# An antibody Fv against a DUF3024 domain

An arginine on a helix of the target, a DUF3024 domain-containing protein from Alcaligenaceae, meets both aromatic and acidic side chains of the starting antibody. The light chain lies along this helix, while the heavy chain reaches across to the neighboring strands. All structures here are modeled, so every effect on binding is a prediction, not a measurement.

Target sequence: MAFSELELARVHRTMASYIARRRPRPEIREQLDIGYSVEGQSVIIHEDRQLYDGSRLLEPIAKATWVKTQKVWKVFWMRADLRWHSYEPLAKTSTLDKVLAGLDADPYGCFWG

Starting Fv: VH: EVQLQQSGAELVKPGASVKLSCTASGFTFTLYTMHWVKQRPEQGLEWIGRIDPGNGETKYDPKFQGKATITADTSSNSAYLQLSSLTSEDTAVYYCSRGDYGGFLDYWGQGTLVTVSA VL: DIQMTQSPSSLSASLGGKVTITCKASQDIDDFLAWYQHKPGKGPRLLIHYASELQPGIPSRFSGSGSGRDYSFSISNLEPEDIATYYCLQVVSPYTFGGGTKLEIK

The two are predicted to dock like this:
């Protein structure tokens, strides 16, 4: 079930603010940047790297999925097996802001380590 | 630096179709939306629609359903606007624009004039 | 669809003066509103997003305010370069522009 247009706009506002805080300085962004995308009820945070041929590689780092019936965000991290795994410290989080605060803290090095 | 370079002016006959292009650089094309906006002489701005190049999804203003088709090619970082069954009402400047993460149209192309003349 | 009613359709003001333009949405748009400046021969320029947040490089004499359905945009200390048409845009899809306000300076 996708977000309503207003819900989606609010998700984008929250994520835009987060990316603005986390992005490296402009002079580094050609080599390494971060961004996000929305797919259905999921927000996916990407590292955005320049490859040797000048193309961009998007690597998913974190996914947060809104579960409307439970009114929680479920958080996942990308492990070395290239699969999404539940991130237990943020398994059920009420707001996207709290999810993002938890990703920033990253006490186990799962997202930014 | 973000740049949107639009294709050149078009002079076309009523009943024909035209396809306008907008080539993006300076940002990751699949992470932002691409929008098209119409500006007729002495008229205001009208939002035509958008495409998400990452997944191909489109959204249109109902006024442009059946008139406009928006596509994107991620290999060339280009968005396209096709206008069908052209009439004098389609004579306008057409802008492409990038929708930033908040959905706001922050960078604009230079505009493409389409003139529909018998 | 969300309709945007922009007032006035035209304005004439003196250099150094102040003007105010309003936009009213047909429903609550939760500050998902932008203000644009449009000059002939150029693409529109984003001045303000989220109703009140000034874009980088835009002079502080431009300002926006409002909430819900009712939004205002002001230019103080008018300069000759401010001659343009100004538009609001609501960005809760499908997007809708206001009708525009042509600003002339005497």

H: marks heavy-chain residues and L: light-chain residues; those without a prefix belong to the target. Numbering is sequential along each chain, not an antibody scheme. Each trial makes swaps in the reference, the best design so far, which is initially the starting Fv.

## CDR-H1 and the strands

Trial 1 makes H:p.Leu31Val, shortening a side chain that rests on Leu58. Predicted binding is much weaker. The valine touches His46 and Leu58, and H:Thr28 gains a hydrogen bond to Arg56, but H:Tyr101 loses its backbone hydrogen bonds and L:Glu53 its salt bridge to Arg13. The shorter branch may shift how the whole Fv sits.

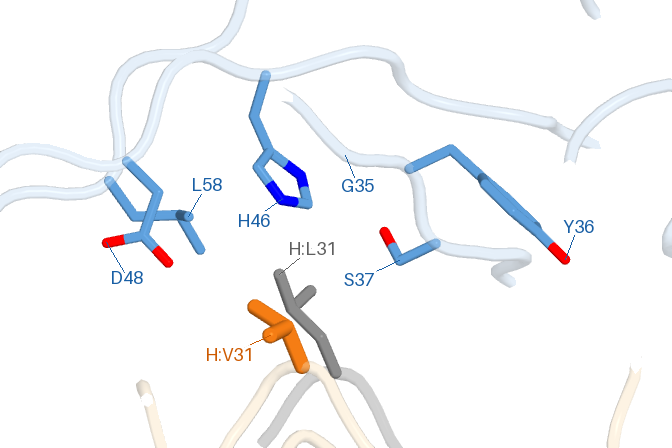
H:p.Leu31Val near His46 and Leu58, with the old side chain gray, the new one orange and target residues blue. Throughout, dashed lines are the polar contacts of just the one model drawn; only those that persist from model to model count as bonds in the text.

## CDR-H3 and the light chain along the helix

Trial 2 combines H:p.Tyr101Glu/p.Asp106Ala with L:p.Phe32Ile/p.Ser52Thr. H:Tyr101 lies against Ala16, Ile19, Gly35 and Tyr36, its backbone hydrogen-bonding to His12 and Tyr36. L:Phe32 covers Leu6, Ala9, Arg10 and Arg13, while the other two make no lasting contact. The set is predicted to be severely damaging, and no reliable complex emerges. Removing both rings may cost too much packing, though no single swap can be blamed.

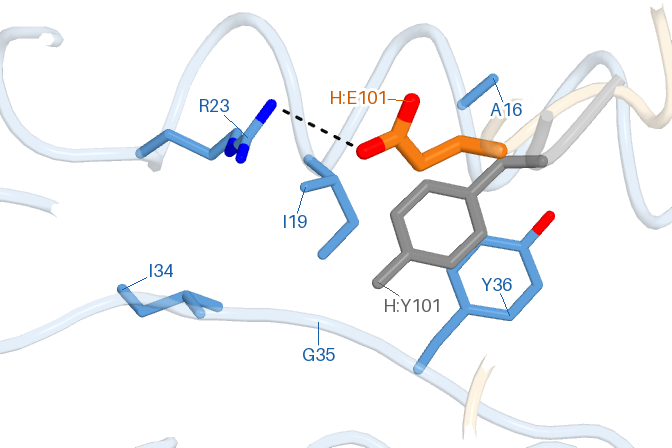
H:p.Tyr101Glu beside Ala16, Ile19 and Tyr36.

In trial 3, H:p.Tyr101Val accompanies L:p.Asp30Pro/p.Ser93Pro. Besides the tyrosine, this replaces L:Asp30, which forms a salt bridge with Arg10, and L:Ser93, which touches Glu5. Predicted affinity is far lower, and the Fv's placement becomes uncertain. The missing charge and the prolines' restrictions on the backbone are both plausible causes.

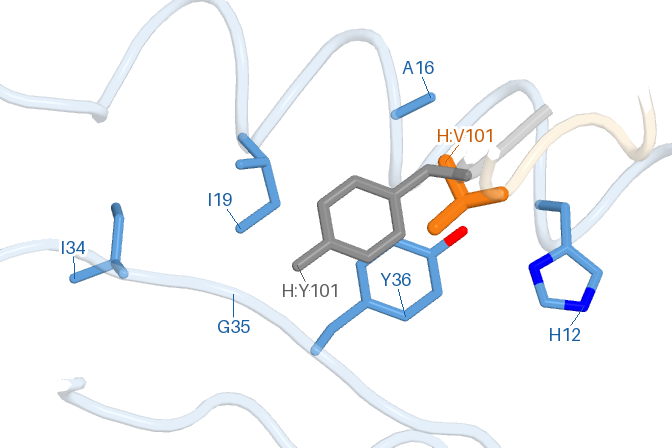
H:p.Tyr101Val near Ala16, Ile19 and Tyr36, with the variant laid onto the reference pose.

Trial 4 pairs H:p.Lys59Thr with L:p.Asp31Tyr/p.Phe32Leu/p.Ser93Arg. H:Lys59 forms a salt bridge with Glu5, which L:Ser93 also touches; L:Asp31 grazes Arg13, and L:Phe32 covers the helix. The variant is expected to be a much weaker binder, with no dependable pose. Giving up a charge pair and the ring together may explain this.

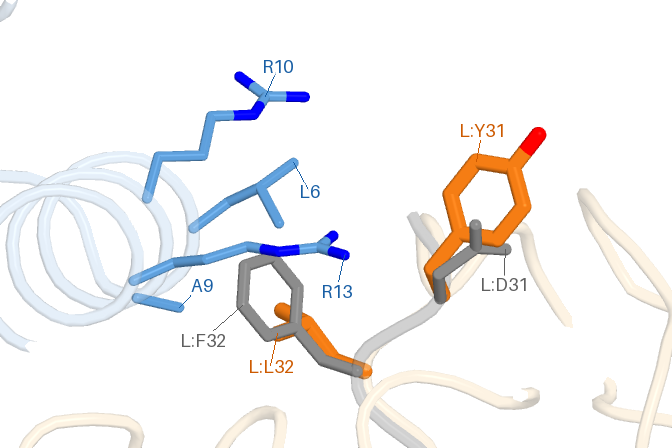
L:p.Asp31Tyr/p.Phe32Leu facing Leu6, Ala9, Arg10 and Arg13, overlaid on the reference pose.

Trial 5 tests L:p.Ser93Val alone, next to Glu5. It is predicted to be advantageous and becomes the reference. The valine keeps the contact, H:Lys59 now also nestles against Glu5, and H:Thr28 reaches Arg56. A somewhat larger side chain may seat this edge better, although the contacts offer little explanation.

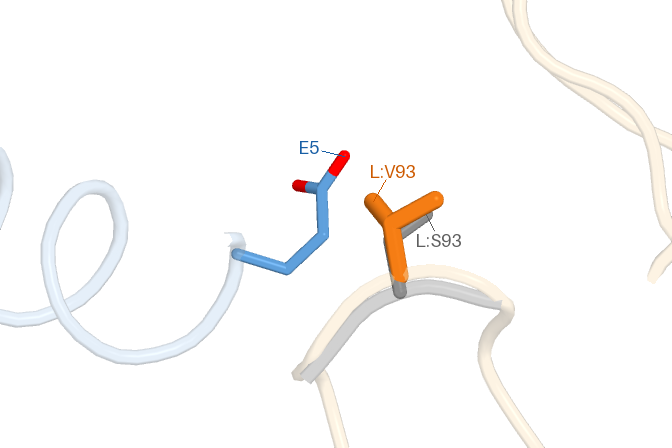
L:p.Ser93Val beside Glu5.

## The loops around His12 and Arg13

Trial 6 introduces H:p.Thr30Arg/p.Thr33Ser/p.Gly99Arg and L:p.Asp30Glu. H:Thr30 only brushes Leu58, H:Thr33 and H:Gly99 have no stable partner, and L:Asp30 pairs with Arg10. Predicted binding is stronger, and all four swaps carry forward.

H:Arg30 leans on Leu58, and H:Arg99 lies against His12 and hydrogen-bonds to it, while the H:Tyr101 backbone lets go of that histidine. L:Glu30 keeps the salt bridge and adds Leu6; H:Ser33 stays out of contact. Longer side chains probably bridge gaps, but their individual contributions are unknown.

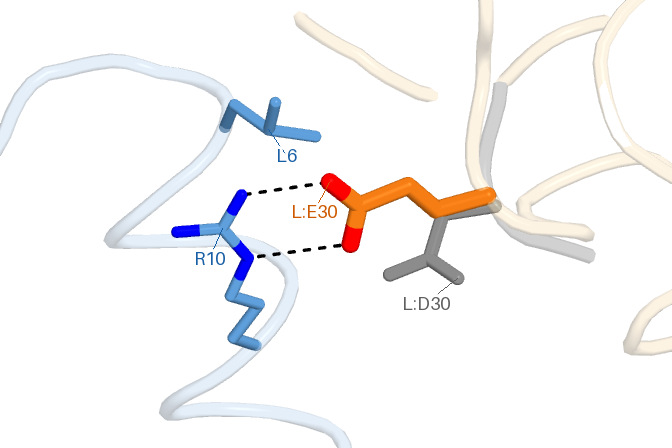
L:p.Asp30Glu with Leu6 and Arg10.

Trial 7 brings H:p.Tyr101Asp/p.Gly103Pro together with L:p.Val92Ile. The tyrosine spans Ala16, Ile19, Gly35 and Tyr36, the glycine makes no steady contact, and the valine touches Glu5 and Leu6. The combination is superior by the score and becomes the reference.

H:Asp101 retains Ala16, Ile19 and the backbone hydrogen bond to Tyr36. H:Pro103 meets His12, and L:Ile92 keeps the valine's partners. H:Leu31 gains Gly35, H:Arg99 hydrogen-bonds to Tyr36, and L:Glu30 gains a backbone hydrogen bond with Arg13, which loses its salt bridge to L:Glu53. A less bulky, stiffer CDR-H3 may let neighboring residues settle closer.

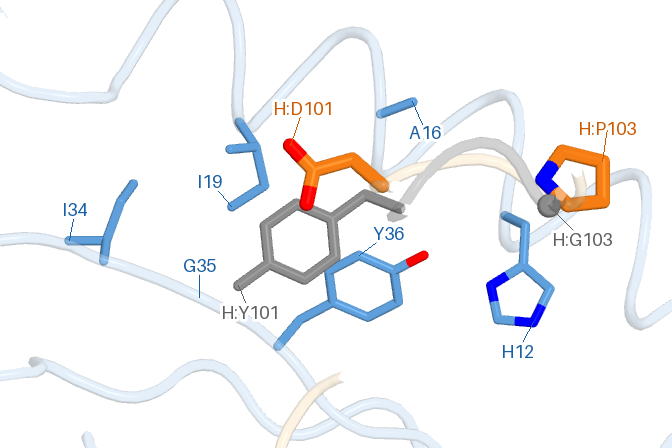
H:p.Tyr101Asp/p.Gly103Pro near His12, Ala16, Ile19 and Tyr36.

Trial 8 applies L:p.Phe32Pro/p.Tyr50Val/p.Val93Gly. The two rings share Arg13, with L:Phe32 also covering Leu6, Ala9 and Arg10, and the valine touches Glu5. Predicted affinity falls steeply, and the model finds no trustworthy arrangement. Aromatic faces suit arginine's flat, charged end, so removing both may leave Arg13 poorly supported.

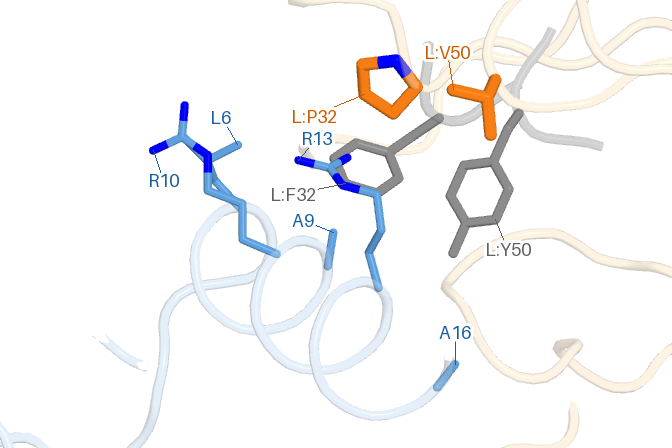
L:p.Phe32Pro/p.Tyr50Val beside Leu6, Ala9, Arg10 and Arg13.

## The Glu5 edge and the heavy-chain loops

Trial 9, L:p.Val93Asp, puts an acid where valine touches Glu5. It is predicted to be tolerated, with essentially no change, and the reference stays. The aspartate still touches Glu5, though L:Glu30 loses its backbone hydrogen bond with Arg13. Like charges might be expected to repel, so this spot is perhaps exposed enough for water to screen them.

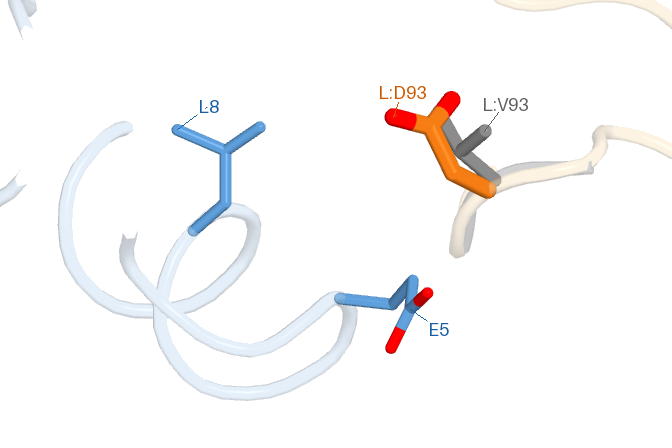
L:p.Val93Asp near Glu5 and Leu8.

Trial 10 joins H:p.Leu31Ser/p.Arg50His to L:p.Tyr50Phe/p.Val93Leu. H:Leu31 sits against Gly35, His46 and Leu58, and H:Arg50 skims Glu5 and Leu8. L:Tyr50 contacts Arg13, and L:Val93 contacts Glu5. The result is far inferior by the score.

H:Ser31 trades the leucine's packing for a hydrogen bond to His46, and H:His50 has no steady partner. Both light-chain replacements keep their contacts, and H:Asp101 gains a salt bridge with Arg23. Lost nonpolar bulk at H:31 is a likely contributor, consistent with trial 1.

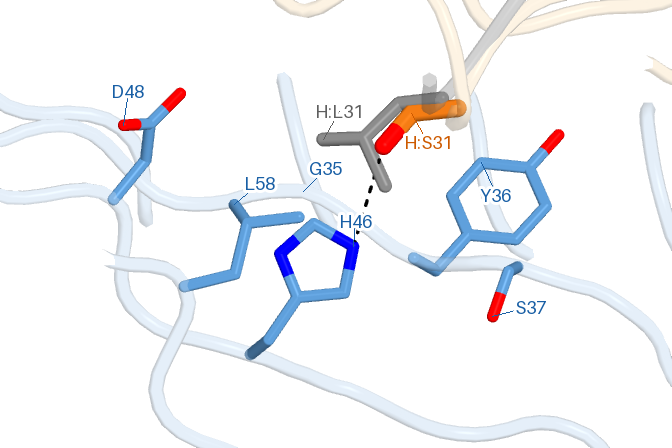
H:p.Leu31Ser facing Gly35, His46 and Leu58.

Trial 11 restores the original ring with H:p.Asp101Tyr, where aspartate touches Ala16 and Ile19 and hydrogen-bonds through its backbone to Tyr36. Predicted binding is weaker. The tyrosine adds packing against Gly35 and Tyr36, but the hydrogen bond disappears, H:Leu31 leaves Gly35, and H:Pro103 leaves His12. In this remodeled loop, the ring seems to gain surface at its neighbors' expense.

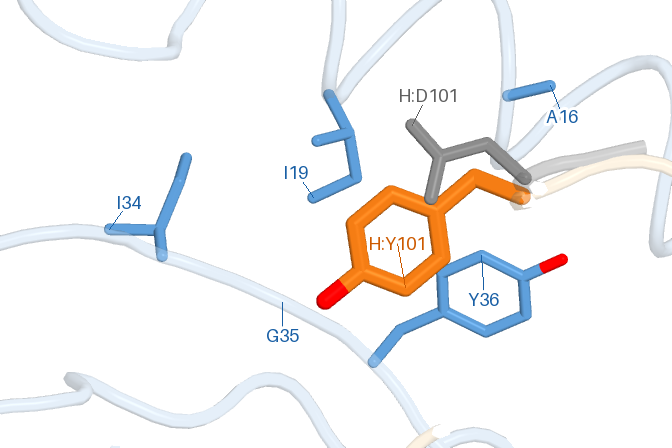
H:p.Asp101Tyr against Ala16, Ile19, Gly35 and Tyr36.

Trial 12 lengthens the side chain touching Glu5 with L:p.Val93Leu. Predicted affinity is about the same, so the valine remains. Leucine makes the same contact and finds no new partner, as might be expected at an open edge. It is therefore an unlikely sole cause of the decline in trial 10.

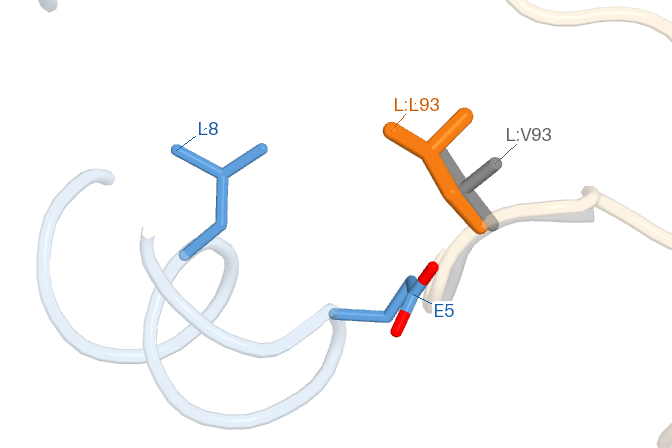
L:p.Val93Leu next to Glu5 and Leu8.

## From the helix face to the strands

Trial 13 makes H:p.Leu31Lys/p.Arg50Lys/p.Arg99Tyr and L:p.Phe32Ser. H:Leu31 lies on the strands, H:Arg50 skims Glu5 and Leu8, H:Arg99 links His12 with Tyr36, and L:Phe32 covers the helix. These swaps are predicted to be highly damaging, leaving no convincing complex. Contacts across the site are probably disrupted at once, so little follows about any one position.

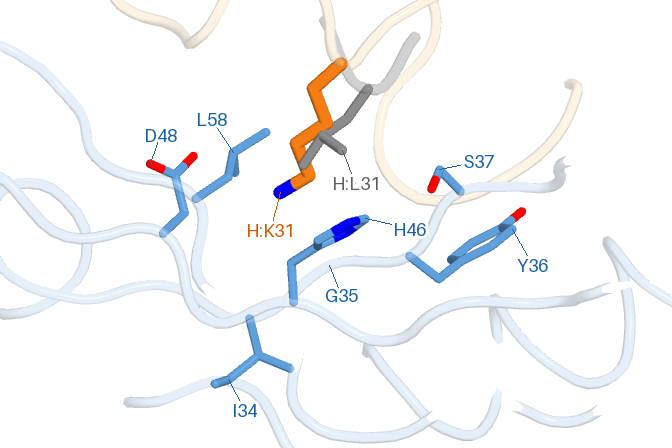
H:p.Leu31Lys near Gly35, His46 and Leu58.

Trial 14 isolates L:p.Phe32Trp, enlarging the ring that lies over Leu6, Ala9, Arg10 and Arg13. The design is expected to be a far weaker binder, and its pose cannot be assigned reliably. Aromatic character alone is evidently insufficient. Phenylalanine may fit the shallow space above little Ala9 in a way that neither a larger ring nor the smaller replacements can.

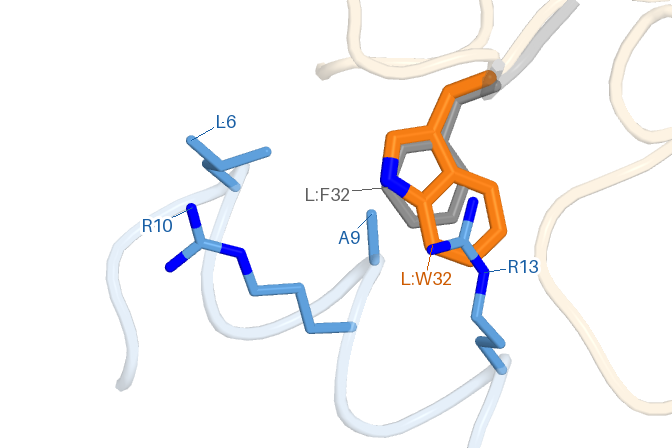
L:p.Phe32Trp over Leu6, Ala9, Arg10 and Arg13, superimposed on the reference pose.

Trial 15 uses H:p.Thr28Val to replace a hydroxyl with a methyl group. The threonine hydrogen-bonds to Asp48 and rests against Asp48 and Leu58. The swap is predicted to be tolerated without clear gain or loss, and is not kept. Valine preserves the packing without the hydrogen bond, suggesting that shape matters more here than the hydroxyl.

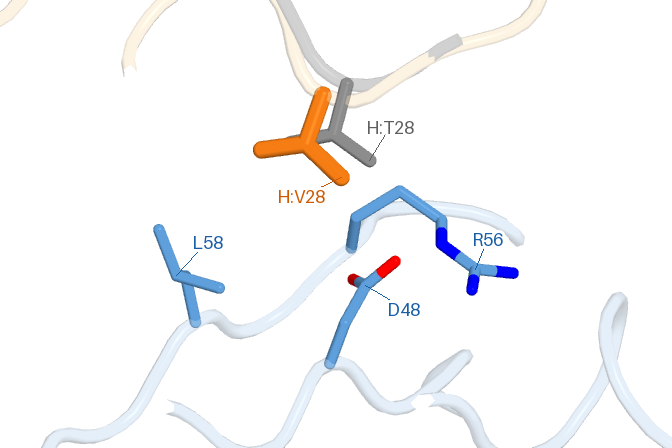
H:p.Thr28Val beside Asp48, Arg56 and Leu58.

## CDR-H3 and its neighbors

Trial 16, H:p.Asp101Leu, puts a similarly shaped nonpolar residue where aspartate meets Ala16, Ile19 and Tyr36. Predicted binding is essentially unchanged, and the reference stands. Leucine keeps that packing and the backbone hydrogen bond to Tyr36, and adds Ala20, while H:Thr28 touches Arg56. Modest size, more than charge, thus seems to explain why aspartate suits this loop.

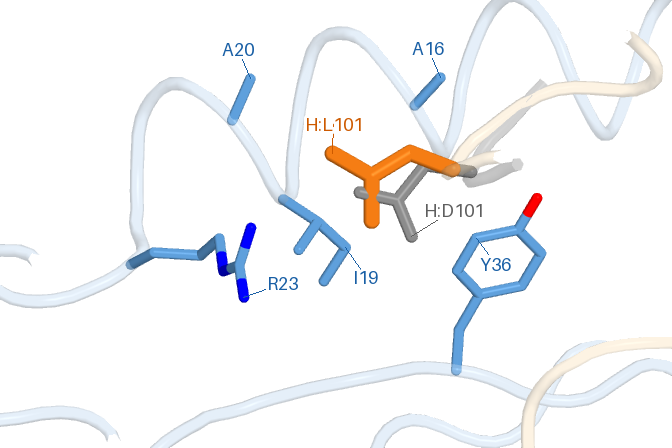
H:p.Asp101Leu among Ala16, Ile19, Ala20 and Tyr36.

Trial 17 combines H:p.Asn55Arg/p.Gly102Asp with L:p.Glu30Ser/p.Tyr50His. H:Asn55 lightly touches Val38 and Glu39, as H:Gly102 does His12 and Ala16. L:Glu30 engages Leu6, Arg10 and Arg13, and L:Tyr50 lies against Arg13. Predicted affinity is much lower, with no well-defined pose. Serine cannot form the Arg10 salt bridge, and a side chain at H:102 might crowd the helix, but these effects cannot be separated.

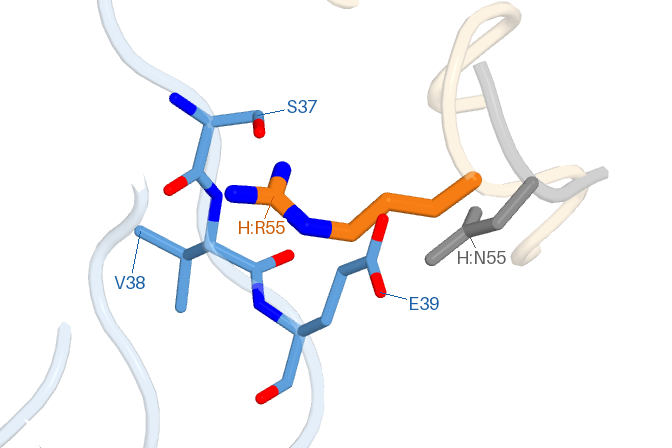
H:p.Asn55Arg near Ser37, Val38 and Glu39, placed onto the reference pose.

Trial 18 makes H:p.Asp101Phe/p.Pro103Ile and L:p.Asp31Gly/p.Val93Ser. H:Asp101 contacts Ala16, Ile19 and Tyr36, and H:Pro103 contacts His12; L:Asp31 grazes Arg13, and L:Val93 touches Glu5. The variant is inferior by the score.

H:Phe101 extends over Gly35 and Tyr36 while keeping the backbone hydrogen bond, and H:Ile103 adds Ala9. L:Ser93 still meets Glu5, but L:Gly31 makes no steady contact. H:Leu31 loses Gly35, and the hydrogen bonds from H:Arg99 to Tyr36 and L:Glu30 to Arg13 vanish. Crowding by the ring would echo trial 11, though the other swaps, including the reversal of trial 5, may contribute.

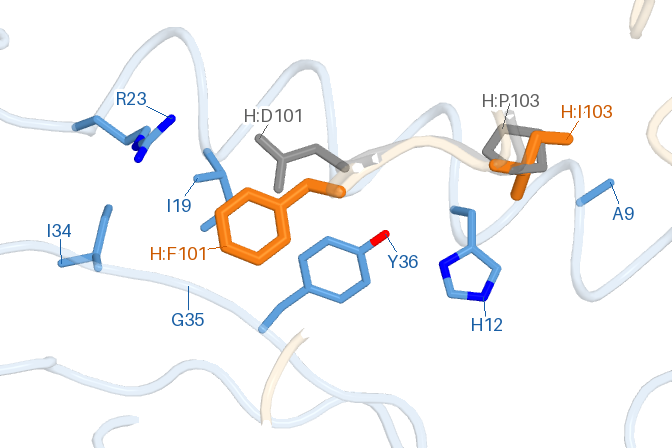
H:p.Asp101Phe/p.Pro103Ile near Ala9, His12, Ile19 and Tyr36.

## The whole interface

The best design is the one from trial 7, carrying H:p.Thr30Arg/p.Thr33Ser/p.Gly99Arg/p.Tyr101Asp/p.Gly103Pro and L:p.Asp30Glu/p.Val92Ile/p.Ser93Val. Its predicted binding is much stronger than that of the starting Fv, and its interface is modeled with confidence.

Final Fv: VH: EVQLQQSGAELVKPGASVKLSCTASGFTFRLYSMHWVKQRPEQGLEWIGRIDPGNGETKYDPKFQGKATITADTSSNSAYLQLSSLTSEDTAVYYCSRRDDGPFLDYWGQGTLVTVSA VL: DIQMTQSPSSLSASLGGKVTITCKASQDIEDFLAWYQHKPGKGPRLLIHYASELQPGIPSRFSGSGSGRDYSFSISNLEPEDIATYYCLQVIVPYTFGGGTKLEIK

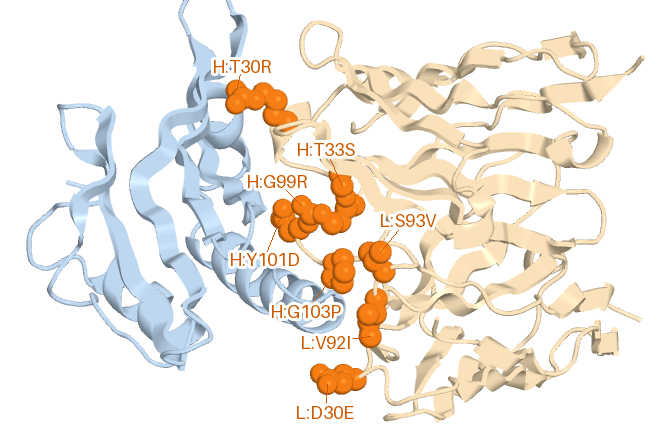
The final complex, with the target pale blue, the binder pale orange and side chains that differ from the start as orange spheres.

The predictions favor phenylalanine at L:32, over Leu6, Ala9, Arg10 and Arg13, and leucine at H:31, against Gly35, His46 and Leu58. Even a conservative swap at either position brings a large predicted loss. At H:101 in the final loop, they favor a medium-sized side chain such as aspartate or leucine, touching Ala16 and Ile19 with its backbone hydrogen-bonded to Tyr36.

The favored design also has H:Arg99 and H:Pro103 at His12, H:Arg30 at Leu58, an acid at L:30 for Arg10, a ring at L:50 for Arg13, H:Lys59 for Glu5, and L:Ile92 against Glu5 and Leu6. None of these is tested alone, so each is less certain. The edges allow more choice: H:28 accepts threonine or valine, and L:93 accepts valine, leucine or aspartate, with valine preferred over serine.

The predictions argue against resizing L:Phe32, shortening H:Leu31, or returning a bulky ring to H:101 in the final loop. They also warn against adding a local contact at the cost of neighboring ones.